User: A tryptophan sits among arginines on one helix of SdhE, the FAD assembly factor from Gammaproteobacteria, and I have an antibody Fv designed against that surface.

The target is: MSNIDGRLRWRCRRGTRELDLILGSFLESSYGGLDARQQGLFDRLLDCEDDRLQDWLLGEVEPDDAGLAEIVAIIRRTR

The starting Fv is: VH: QVQLQESGPGLVKPSETLSLTCTVSGGSIKSGRYVWTWIRQSPGKGLEWIGHIRSAGRTYYNPSLKSRLTISIDTSKTQFSLKLSSVTAADTAIYYCVRDDKKIGSYIWGQGTMVTVSS VL: DIQMTQSPSSLSASVGDRVTITCQASQDIDNYLNWYQQKPGKAPKLLIYDATNLQTGVPSRFSGSGSGTDFTFTISSLQPEDIATYFCQHGVGEVLAFGGGTKVEIK

Backbone model:
């Protein structure tokens, strides 16, 4: 149940050093502590475009979607 | 519905560069969910993964082809491309472009285009 | 690199026969193995994903089993429309690998 899927691990590797570090470290350190709803939010976040992820996770832009905003805030806090 | 279509010359001379383009219609090429892939099929080697590219431009290549291979993406044109330099008869194959859905492990295949390397 | 060894390379069977094809991975790939059907002149079609899961719309006579390094694909009762080449494929991670394929013909 806290078993990290090989697909999920691969989907965190976006091809930029900073995104790979942020998403990869969150997956390994914090993802297992999320409840099922929050894990679903993370799954949705990984479907987003890389330039949006850069804006939200590396920049100061807030997602318009409340669920994405929630998971982005969680990731930012655990850095 | 998402469709992929290969285009490019069907005949390439030995030692030249094979160049193909895949046009993606009916969907965005920017999503982080998908990986844009080239696969080829020859009578002698069956199906062979060539390499892939993410929308942000990160590539990963089959080690056996890496020294001759360039894959690129143009998200504004919804296209990705393949260049394979210094071709020989061993590169004669049907070339497929493929959308790899890394979330669920499924593929959408292009129609395939035959490339013959011949003097 | 992960190599997939698929056997047999070809087989001939009668309508109604049970057909079995195997793939062996050079290292543990968990359950991340797919099975494809390819008819002449067509792109490959996914039948089984993650070793055992039947793709939507695929007849139930097709099945898969195994994990780790040893995988089996079965057609429980061969039909005339099942004439095709079948191959396994490992597709998680950076490197993708295909089995050599199995050509299935009717006697």
């Amino acid at each position: 149940m806290s078993n990290i899927d090989g697909r999920l691990r691969w989907r965190c590797r976006r091809g930029t050093r900073e995104l790979d570090l942020i998403l990869g470290s969150f997956l390994e350190s914090s993802y297992g502590g999320l409840d099922a709803r929050q894990q679903g939010l993370f799954d949705r976040l990984l479907d987003c475009e890389d330039d949006r992820l850069q804006d939200w996770l590396l920049g100061e832009v807030e997602p318009d979607d409340a669920g994405l905003a929630e998971i982005v805030a969680i990731i930012r806090r655990t850095r | 519905q998402v469709q992929l279509q290969e285009s490019g010359p069907g005949l390439v001379k030995p030692s030249e560069t094979l160049s193909l383009t895949c046009t993606v219609s009916g969907g965005s090429i920017k999503s982080g969910r998908y990986v844009w892939t080239w696969i080829r099929q020859s009578p002698g080697k069956g199906l062979e993964w060539i390499g892939h590219i993410r929308s942000a431009g990160r590539t990963y290549y089959n080690p056996s082809l890496k020294s001759r291979l360039t894959i690129s993406i143009d998200t504004s044109k919804t296209q990705f491309s393949l260049k394979l330099s210094s071709v020989t008869a061993a590169d004669t194959a049907i070339y497929y472009c493929v959308r790899d859905d890394k979330k669920i492990g499924s593929y959408i295949w292009g129609q395939g285009t035959m490339v013959t390397v011949s003097s | 690199d992960i190599q997939m060894t698929q056997s047999p390379s070809s087989l001939s069977a009668s309508v109604g026969d049970r057909v079995t094809i195997t793939c062996q991975a050079s290292q543990d790939i968990d359950n991340y193995l797919n099975w494809y059907q390819q008819k002449p002149g067509k792109a490959p079609k996914l039948l089984i994903y993650d070793a055992t899961n039947l793709q939507t719309g695929v007849p139930s006579r097709f099945s898969g089993s195994g994990s780790g390094t040893d995988f089996t694909f079965t057609i429980s009762s061969l039909q005339p429309e099942d004439i095709a080449t079948y191959f396994c494929q490992h597709g998680v991670g950076e490197v993708l690998a295909f089995g050599g394929g199995t050509k299935v013909e009717i006697k």

How does it sit?

Advisor: Both chains gather around that tryptophan, Trp10, which has Arg7, Arg11, Arg13 and Arg14 nearby. VH also reaches an acidic stretch that includes Asp43, Asp47 and Asp50. Binder residues here carry VH or VL and are numbered sequentially along each chain; the rest are the target's. Every structure, and every gain, loss or lack of change, is a computed estimate and not a measurement.

User: Each step is compared with the best design so far. What do VH G32N and R33N do in CDR-H1?

Advisor: Predicted affinity decreases sharply. Originally, VH Gly32 makes backbone hydrogen bonds with Asp47 and Cys48, and VH Arg33 rests against Asp47. The variant cannot be placed reliably, so its contacts are unknown and neither swap can be singled out.

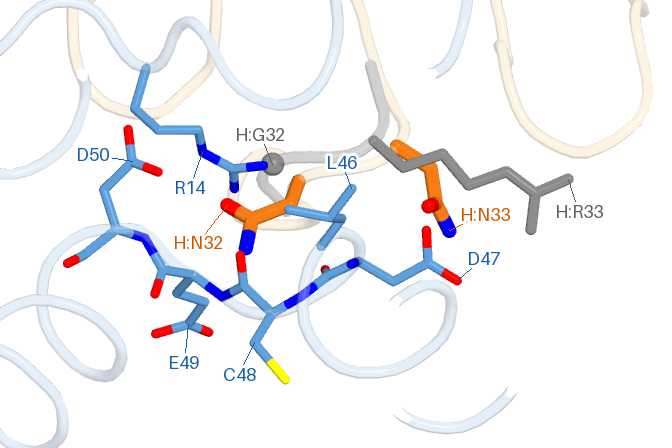
VH G32N and R33N laid onto the earlier pose near Asp47 and Cys48, with old side chains gray, new ones orange and target residues blue. Only one of the repeated predictions is pictured each time, with dashes for its possible hydrogen bonds; the discussion ignores those that don't recur across predictions.

User: How about VH R54K in CDR-H2 with VL G93R in CDR-L3?

Advisor: The pair is predicted to bind far more weakly. VH Arg54 hydrogen-bonds to the backbone of Trp10 and Arg13, and the VL Gly93 backbone bonds to Trp10. No dependable pose emerges, though adding positive charge beside so many arginines may be unfavorable.

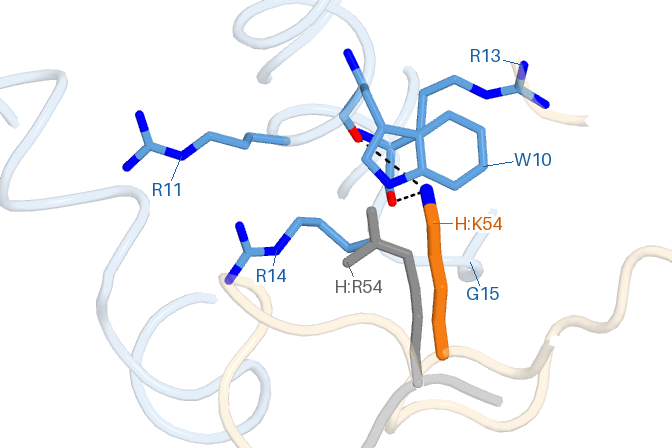
VH R54K with Trp10, Arg13 and Arg14.

User: And VH K103Q alone, in CDR-H3?

Advisor: It brings a large decrease in predicted affinity. VH Lys103 lies along Arg11 and forms salt bridges with Asp43 and Asp47. The new pose is uncertain, but neutral glutamine cannot make those bridges, which probably outweigh any repulsion from Arg11.

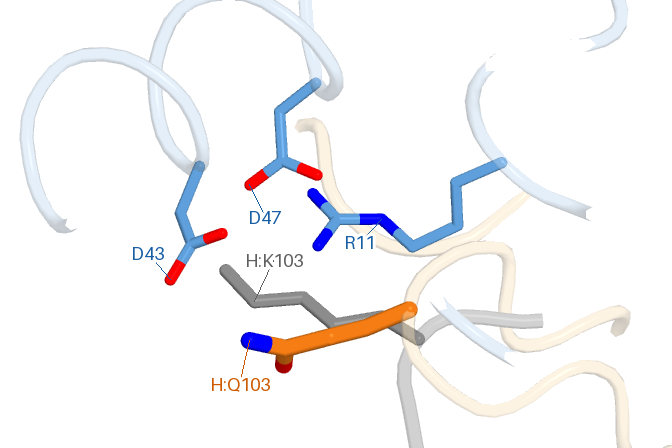
VH K103Q with Arg11, Asp43 and Asp47.

User: What about VH K103R with VH G32Y?

Advisor: Predicted affinity falls steeply, with no trustworthy pose. Arginine keeps the charge that pairs with the aspartates but changes its shape, while tyrosine adds a ring where the backbone meets Asp47 and Cys48. Either could be responsible.

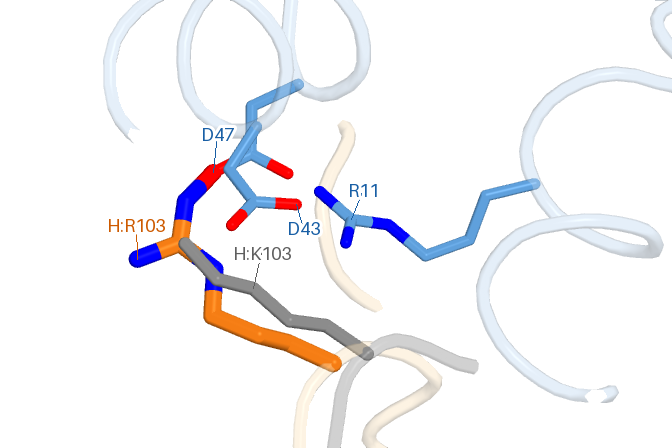
VH K103R with Arg11, Asp43 and Asp47.

User: What happens with VH K30Y and V35L, both in CDR-H1?

Advisor: This variant is predicted to bind more weakly. VH Lys30 lies against Glu49, and VH Val35 against Trp10. Losing a positive charge near the glutamate or crowding the tryptophan might matter, but the pose is too uncertain to tell.

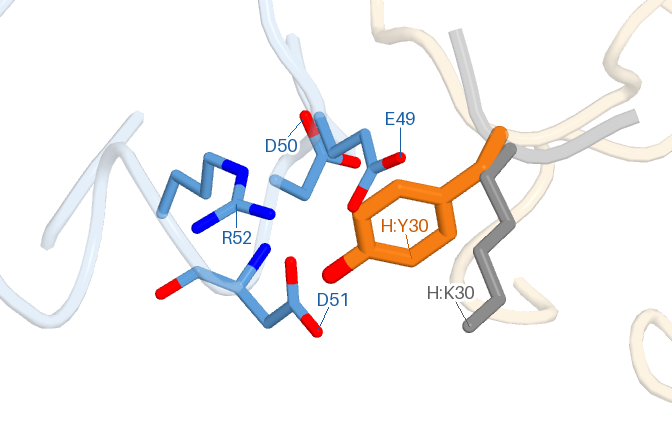
VH K30Y laid onto the earlier pose near Glu49 and Asp50.

User: Take VH R33K with VL E94P in CDR-L3.

Advisor: Predicted affinity decreases greatly. VL Glu94 hydrogen-bonds to Trp10 and forms a salt bridge with Arg13, and proline's side chain can do neither. VH Arg33's contact with Asp47 may also suffer, though there is no reliable pose to inspect.

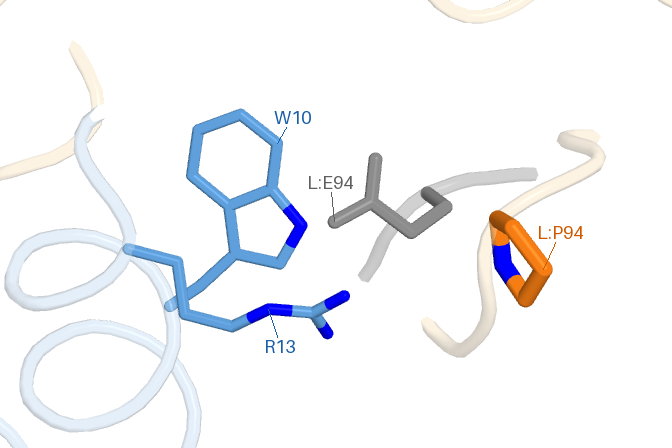
VL E94P laid onto the earlier pose beside Trp10 and Arg13.

User: And VH R54F with VL G93F?

Advisor: Predicted affinity increases, and both swaps carry forward. VH Phe54 gives up arginine's backbone bonds and lies against Trp10, Arg14 and Gly15. An uncharged ring plausibly suits this spot because it covers the tryptophan without repelling Arg14. VL Phe93 trades a backbone bond to Trp10 for contact with Gly6.

Elsewhere, VH Tyr60 gains a hydrogen bond to Arg13 and VH Lys102 gains bonds to Arg7 and Arg13, while CDR-H1 loses contacts with Asp47. The credit cannot be divided between the swaps.

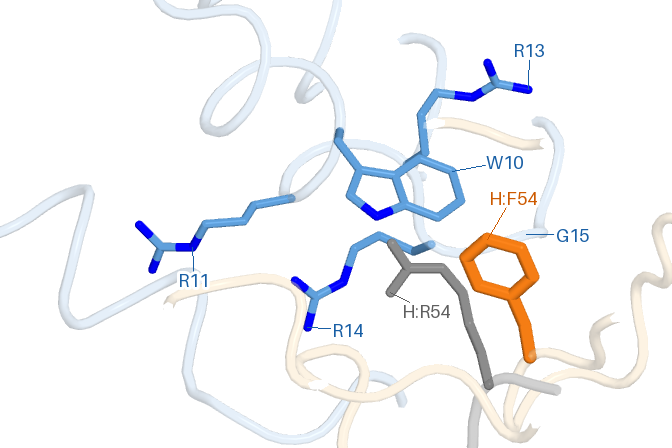
VH R54F with Trp10, Arg14 and Gly15.

User: From there, what of VH K102R in CDR-H3 with VL F93G?

Advisor: The result is predicted to bind more tightly and becomes the best design so far. Like the lysine, VH Arg102 lies against Trp10 and Arg11 and bonds to the backbone of Trp10 and Arg13. The restored VL Gly93 leaves Gly6 and only grazes Trp10. CDR-H1 regains contacts with Asp47 and Cys48, which may help, although VH Val35 leaves Trp10. Neither swap is isolated.

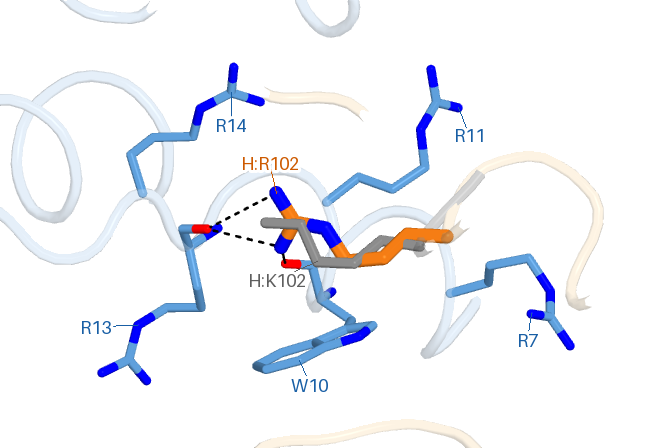
VH K102R with Trp10, Arg11 and Arg13.

User: How do VH R102L and VL V92E fare?

Advisor: They are predicted to bind much more weakly, and the model settles on no clear pose. Leucine cannot supply VH Arg102's side-chain hydrogen bonds, and glutamate puts a charge where VL Val92 nestles against Arg7 and Trp10. Either could be costly.

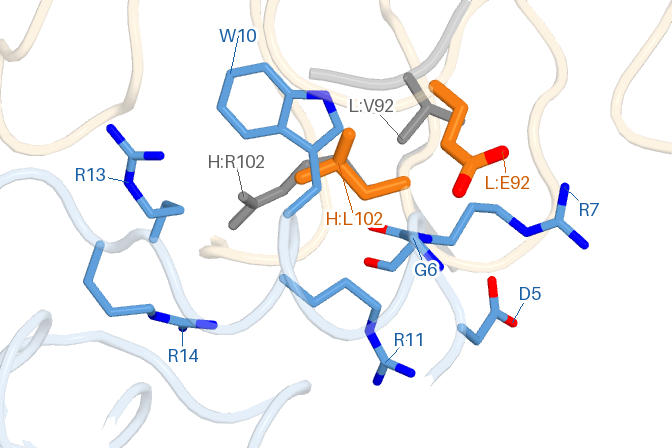
VH R102L and VL V92E with Arg7, Trp10 and Arg13.

User: What about VH G105K in CDR-H3 with VL V92F?

Advisor: Predicted affinity drops a long way. VH Gly105 only brushes Arg7, whereas lysine presses a like charge against it. VL Phe92 keeps valine's contacts and adds Gly6, which VL Tyr32 stops lying against. Repulsion and crowding are both plausible.

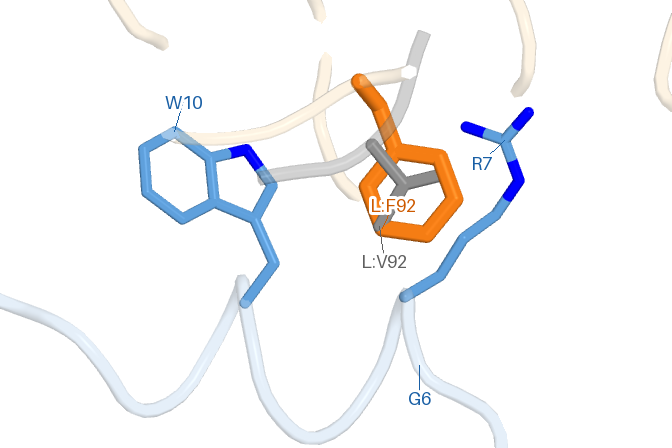
VL V92F with Gly6, Arg7 and Trp10.

User: And VH G105N with VL E94A?

Advisor: Predicted affinity decreases. VH Asn105 stays as marginal to Arg7 as glycine is. VL Ala94 still touches Trp10 but loses the salt bridge to Arg13, the likelier cause. New contacts, including a salt bridge from VH Arg58 to Asp20, apparently do not compensate.

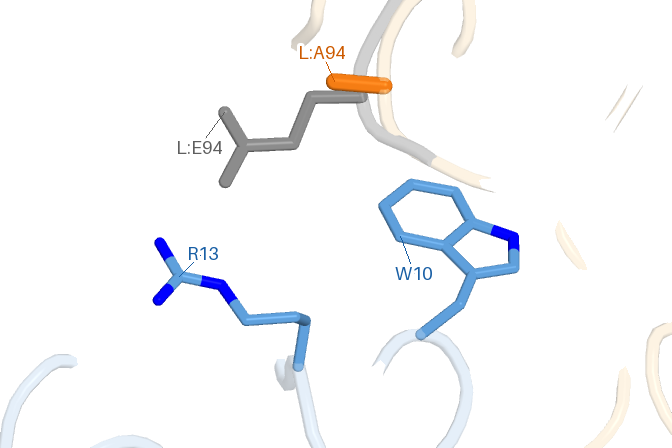
VL E94A with Trp10 and Arg13.

User: What do VH S31V and G32N do together?

Advisor: They cause a large decrease in predicted affinity. VH Val31 loses serine's hydrogen bond to the Asp47 backbone, and VH Asn32 bonds to Asp50 in place of Cys48. VH Lys30 and VH Arg33 lose their contacts too, suggesting that the loop shifts.

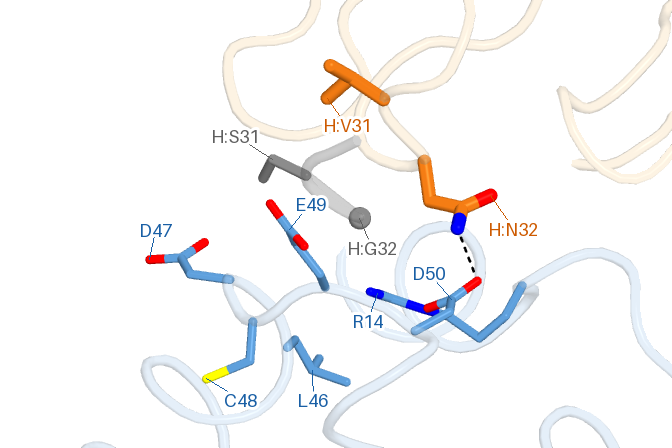
VH S31V and G32N with Asp47, Cys48 and Asp50.

User: How does VH R102Q do alone?

Advisor: It is predicted to bind far more weakly. Glutamine still lies against Trp10 and Arg11 but loses the hydrogen bonds to the backbone of Trp10 and Arg13. Those bonds seem worth more than relief from the like charge of Arg14.

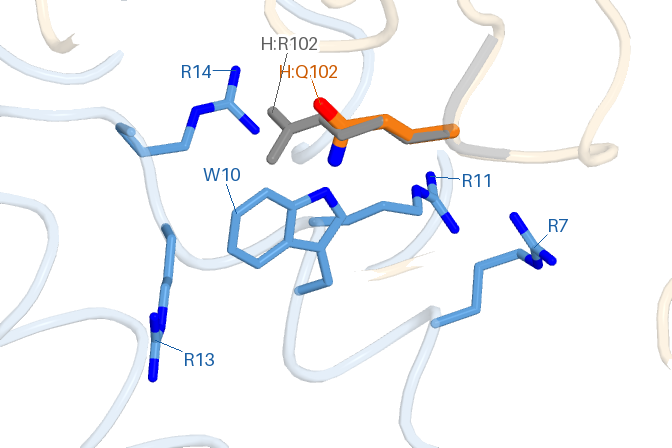
VH R102Q with Trp10, Arg11, Arg13 and Arg14.

User: And VH R102H?

Advisor: Predicted affinity again decreases sharply. Histidine keeps the packing and hydrogen-bonds to Trp10, but the two backbone bonds disappear, as do CDR-H1 contacts with Asp47 and Cys48. Reaching that backbone probably takes a long, positively charged side chain.

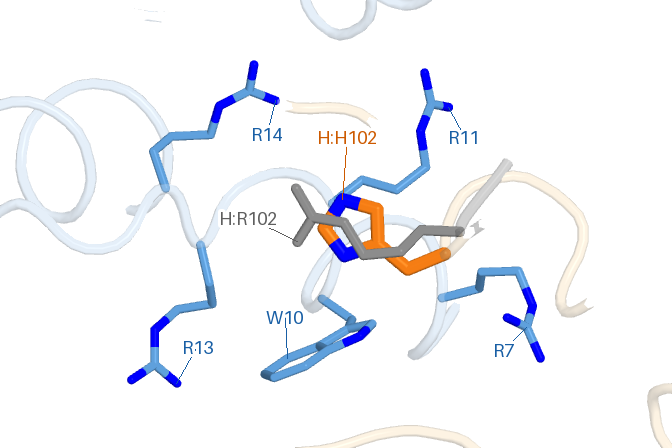
VH R102H with Trp10, Arg11 and Arg13.

User: What about VH S55P in CDR-H2?

Advisor: The variant is predicted to bind more tightly, so it is now the best design so far. VH Ser55 just grazes Asp50 and proline makes no lasting contact, so contacts do not explain the gain. Proline may stiffen the loop beside VH Phe54.

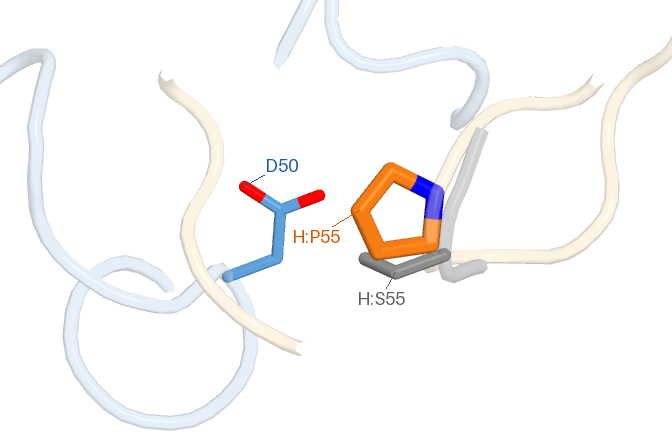
VH S55P with Asp50.

User: From that design, what do VH R33G and VL E94L do?

Advisor: Predicted affinity decreases steeply. VH Gly33 keeps only a glancing contact with Asp47 and Leu46. VL Leu94 touches Trp10 and Arg13 but cannot form the salt bridge, and VH Val35 replaces VH His52 against Trp10. Both swaps remove a charge beside an opposite one, so either may contribute.

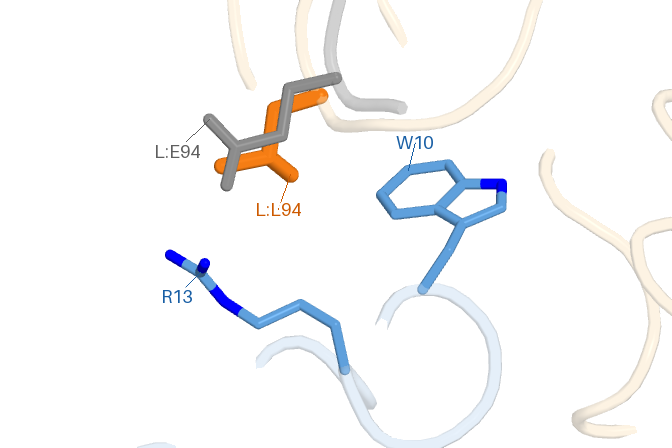
VL E94L with Trp10 and Arg13.

User: And VH G32N by itself?

Advisor: It is predicted to bind much more weakly. Asparagine touches Arg14 and bonds to Asp50, but the backbone bond to Cys48 goes, along with the Asp47 contacts of VH Ser31 and VH Arg33. Glycine probably allows a close approach that this side chain disrupts, which could also explain the earlier pairs containing this swap.

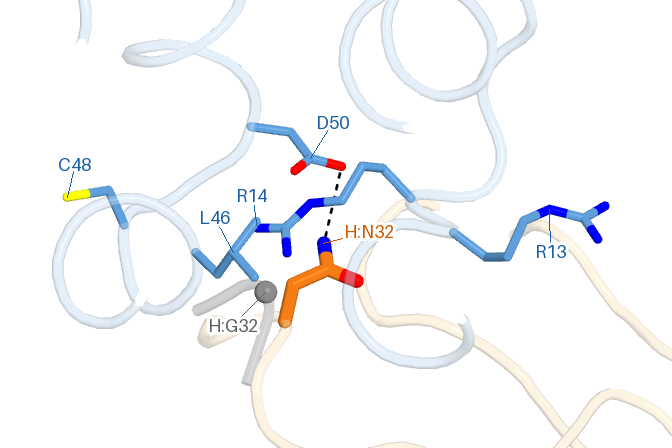
VH G32N with Arg14, Cys48 and Asp50.

User: Which design comes out best overall, and what does this target want?

Advisor: The best carries VH R54F, S55P and K102R, with VL back at its starting sequence. It is predicted to bind far more tightly than the start, with a confidently modelled interface.

Its sequence is: VH: QVQLQESGPGLVKPSETLSLTCTVSGGSIKSGRYVWTWIRQSPGKGLEWIGHIFPAGRTYYNPSLKSRLTISIDTSKTQFSLKLSSVTAADTAIYYCVRDDRKIGSYIWGQGTMVTVSS VL: DIQMTQSPSSLSASVGDRVTITCQASQDIDNYLNWYQQKPGKAPKLLIYDATNLQTGVPSRFSGSGSGTDFTFTISSLQPEDIATYFCQHGVGEVLAFGGGTKVEIK

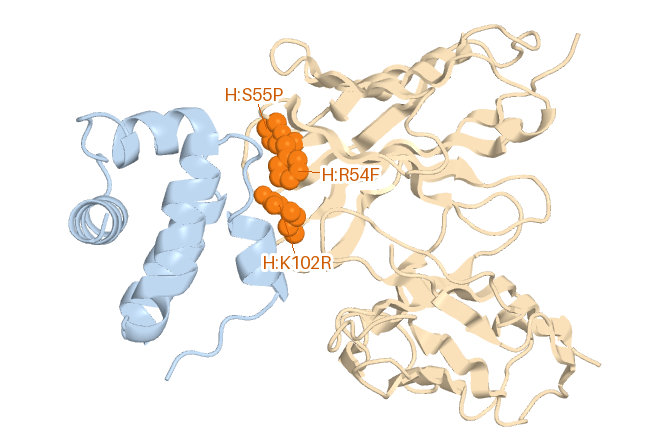
The whole final complex, with the target pale blue, the binder pale orange and side chains that differ from the start as orange spheres.

The predictions favor enclosing Trp10 with VH His52, VH Phe54, VH Arg102 and VL Val92, with proline at VH 55. VH 102 needs a long, positive hydrogen-bond donor that reaches the backbone of Trp10 and Arg13. VH Lys103 pairs with Asp43 and Asp47, and VH Gly32 keeps CDR-H1 close to Asp47 and Cys48. Acidic residues meet the target's arginines: VL Glu94 pairs with Arg13, though it only changes alongside other swaps, and VL Asp50, never varied, pairs with Arg7.

The predictions argue against asparagine at VH 32, glutamine or histidine at VH 102, and glutamine at VH 103. Less certainly, they also disfavor removing the charge at VL 94, crowding VL 92, or adding positive charge beside Arg7.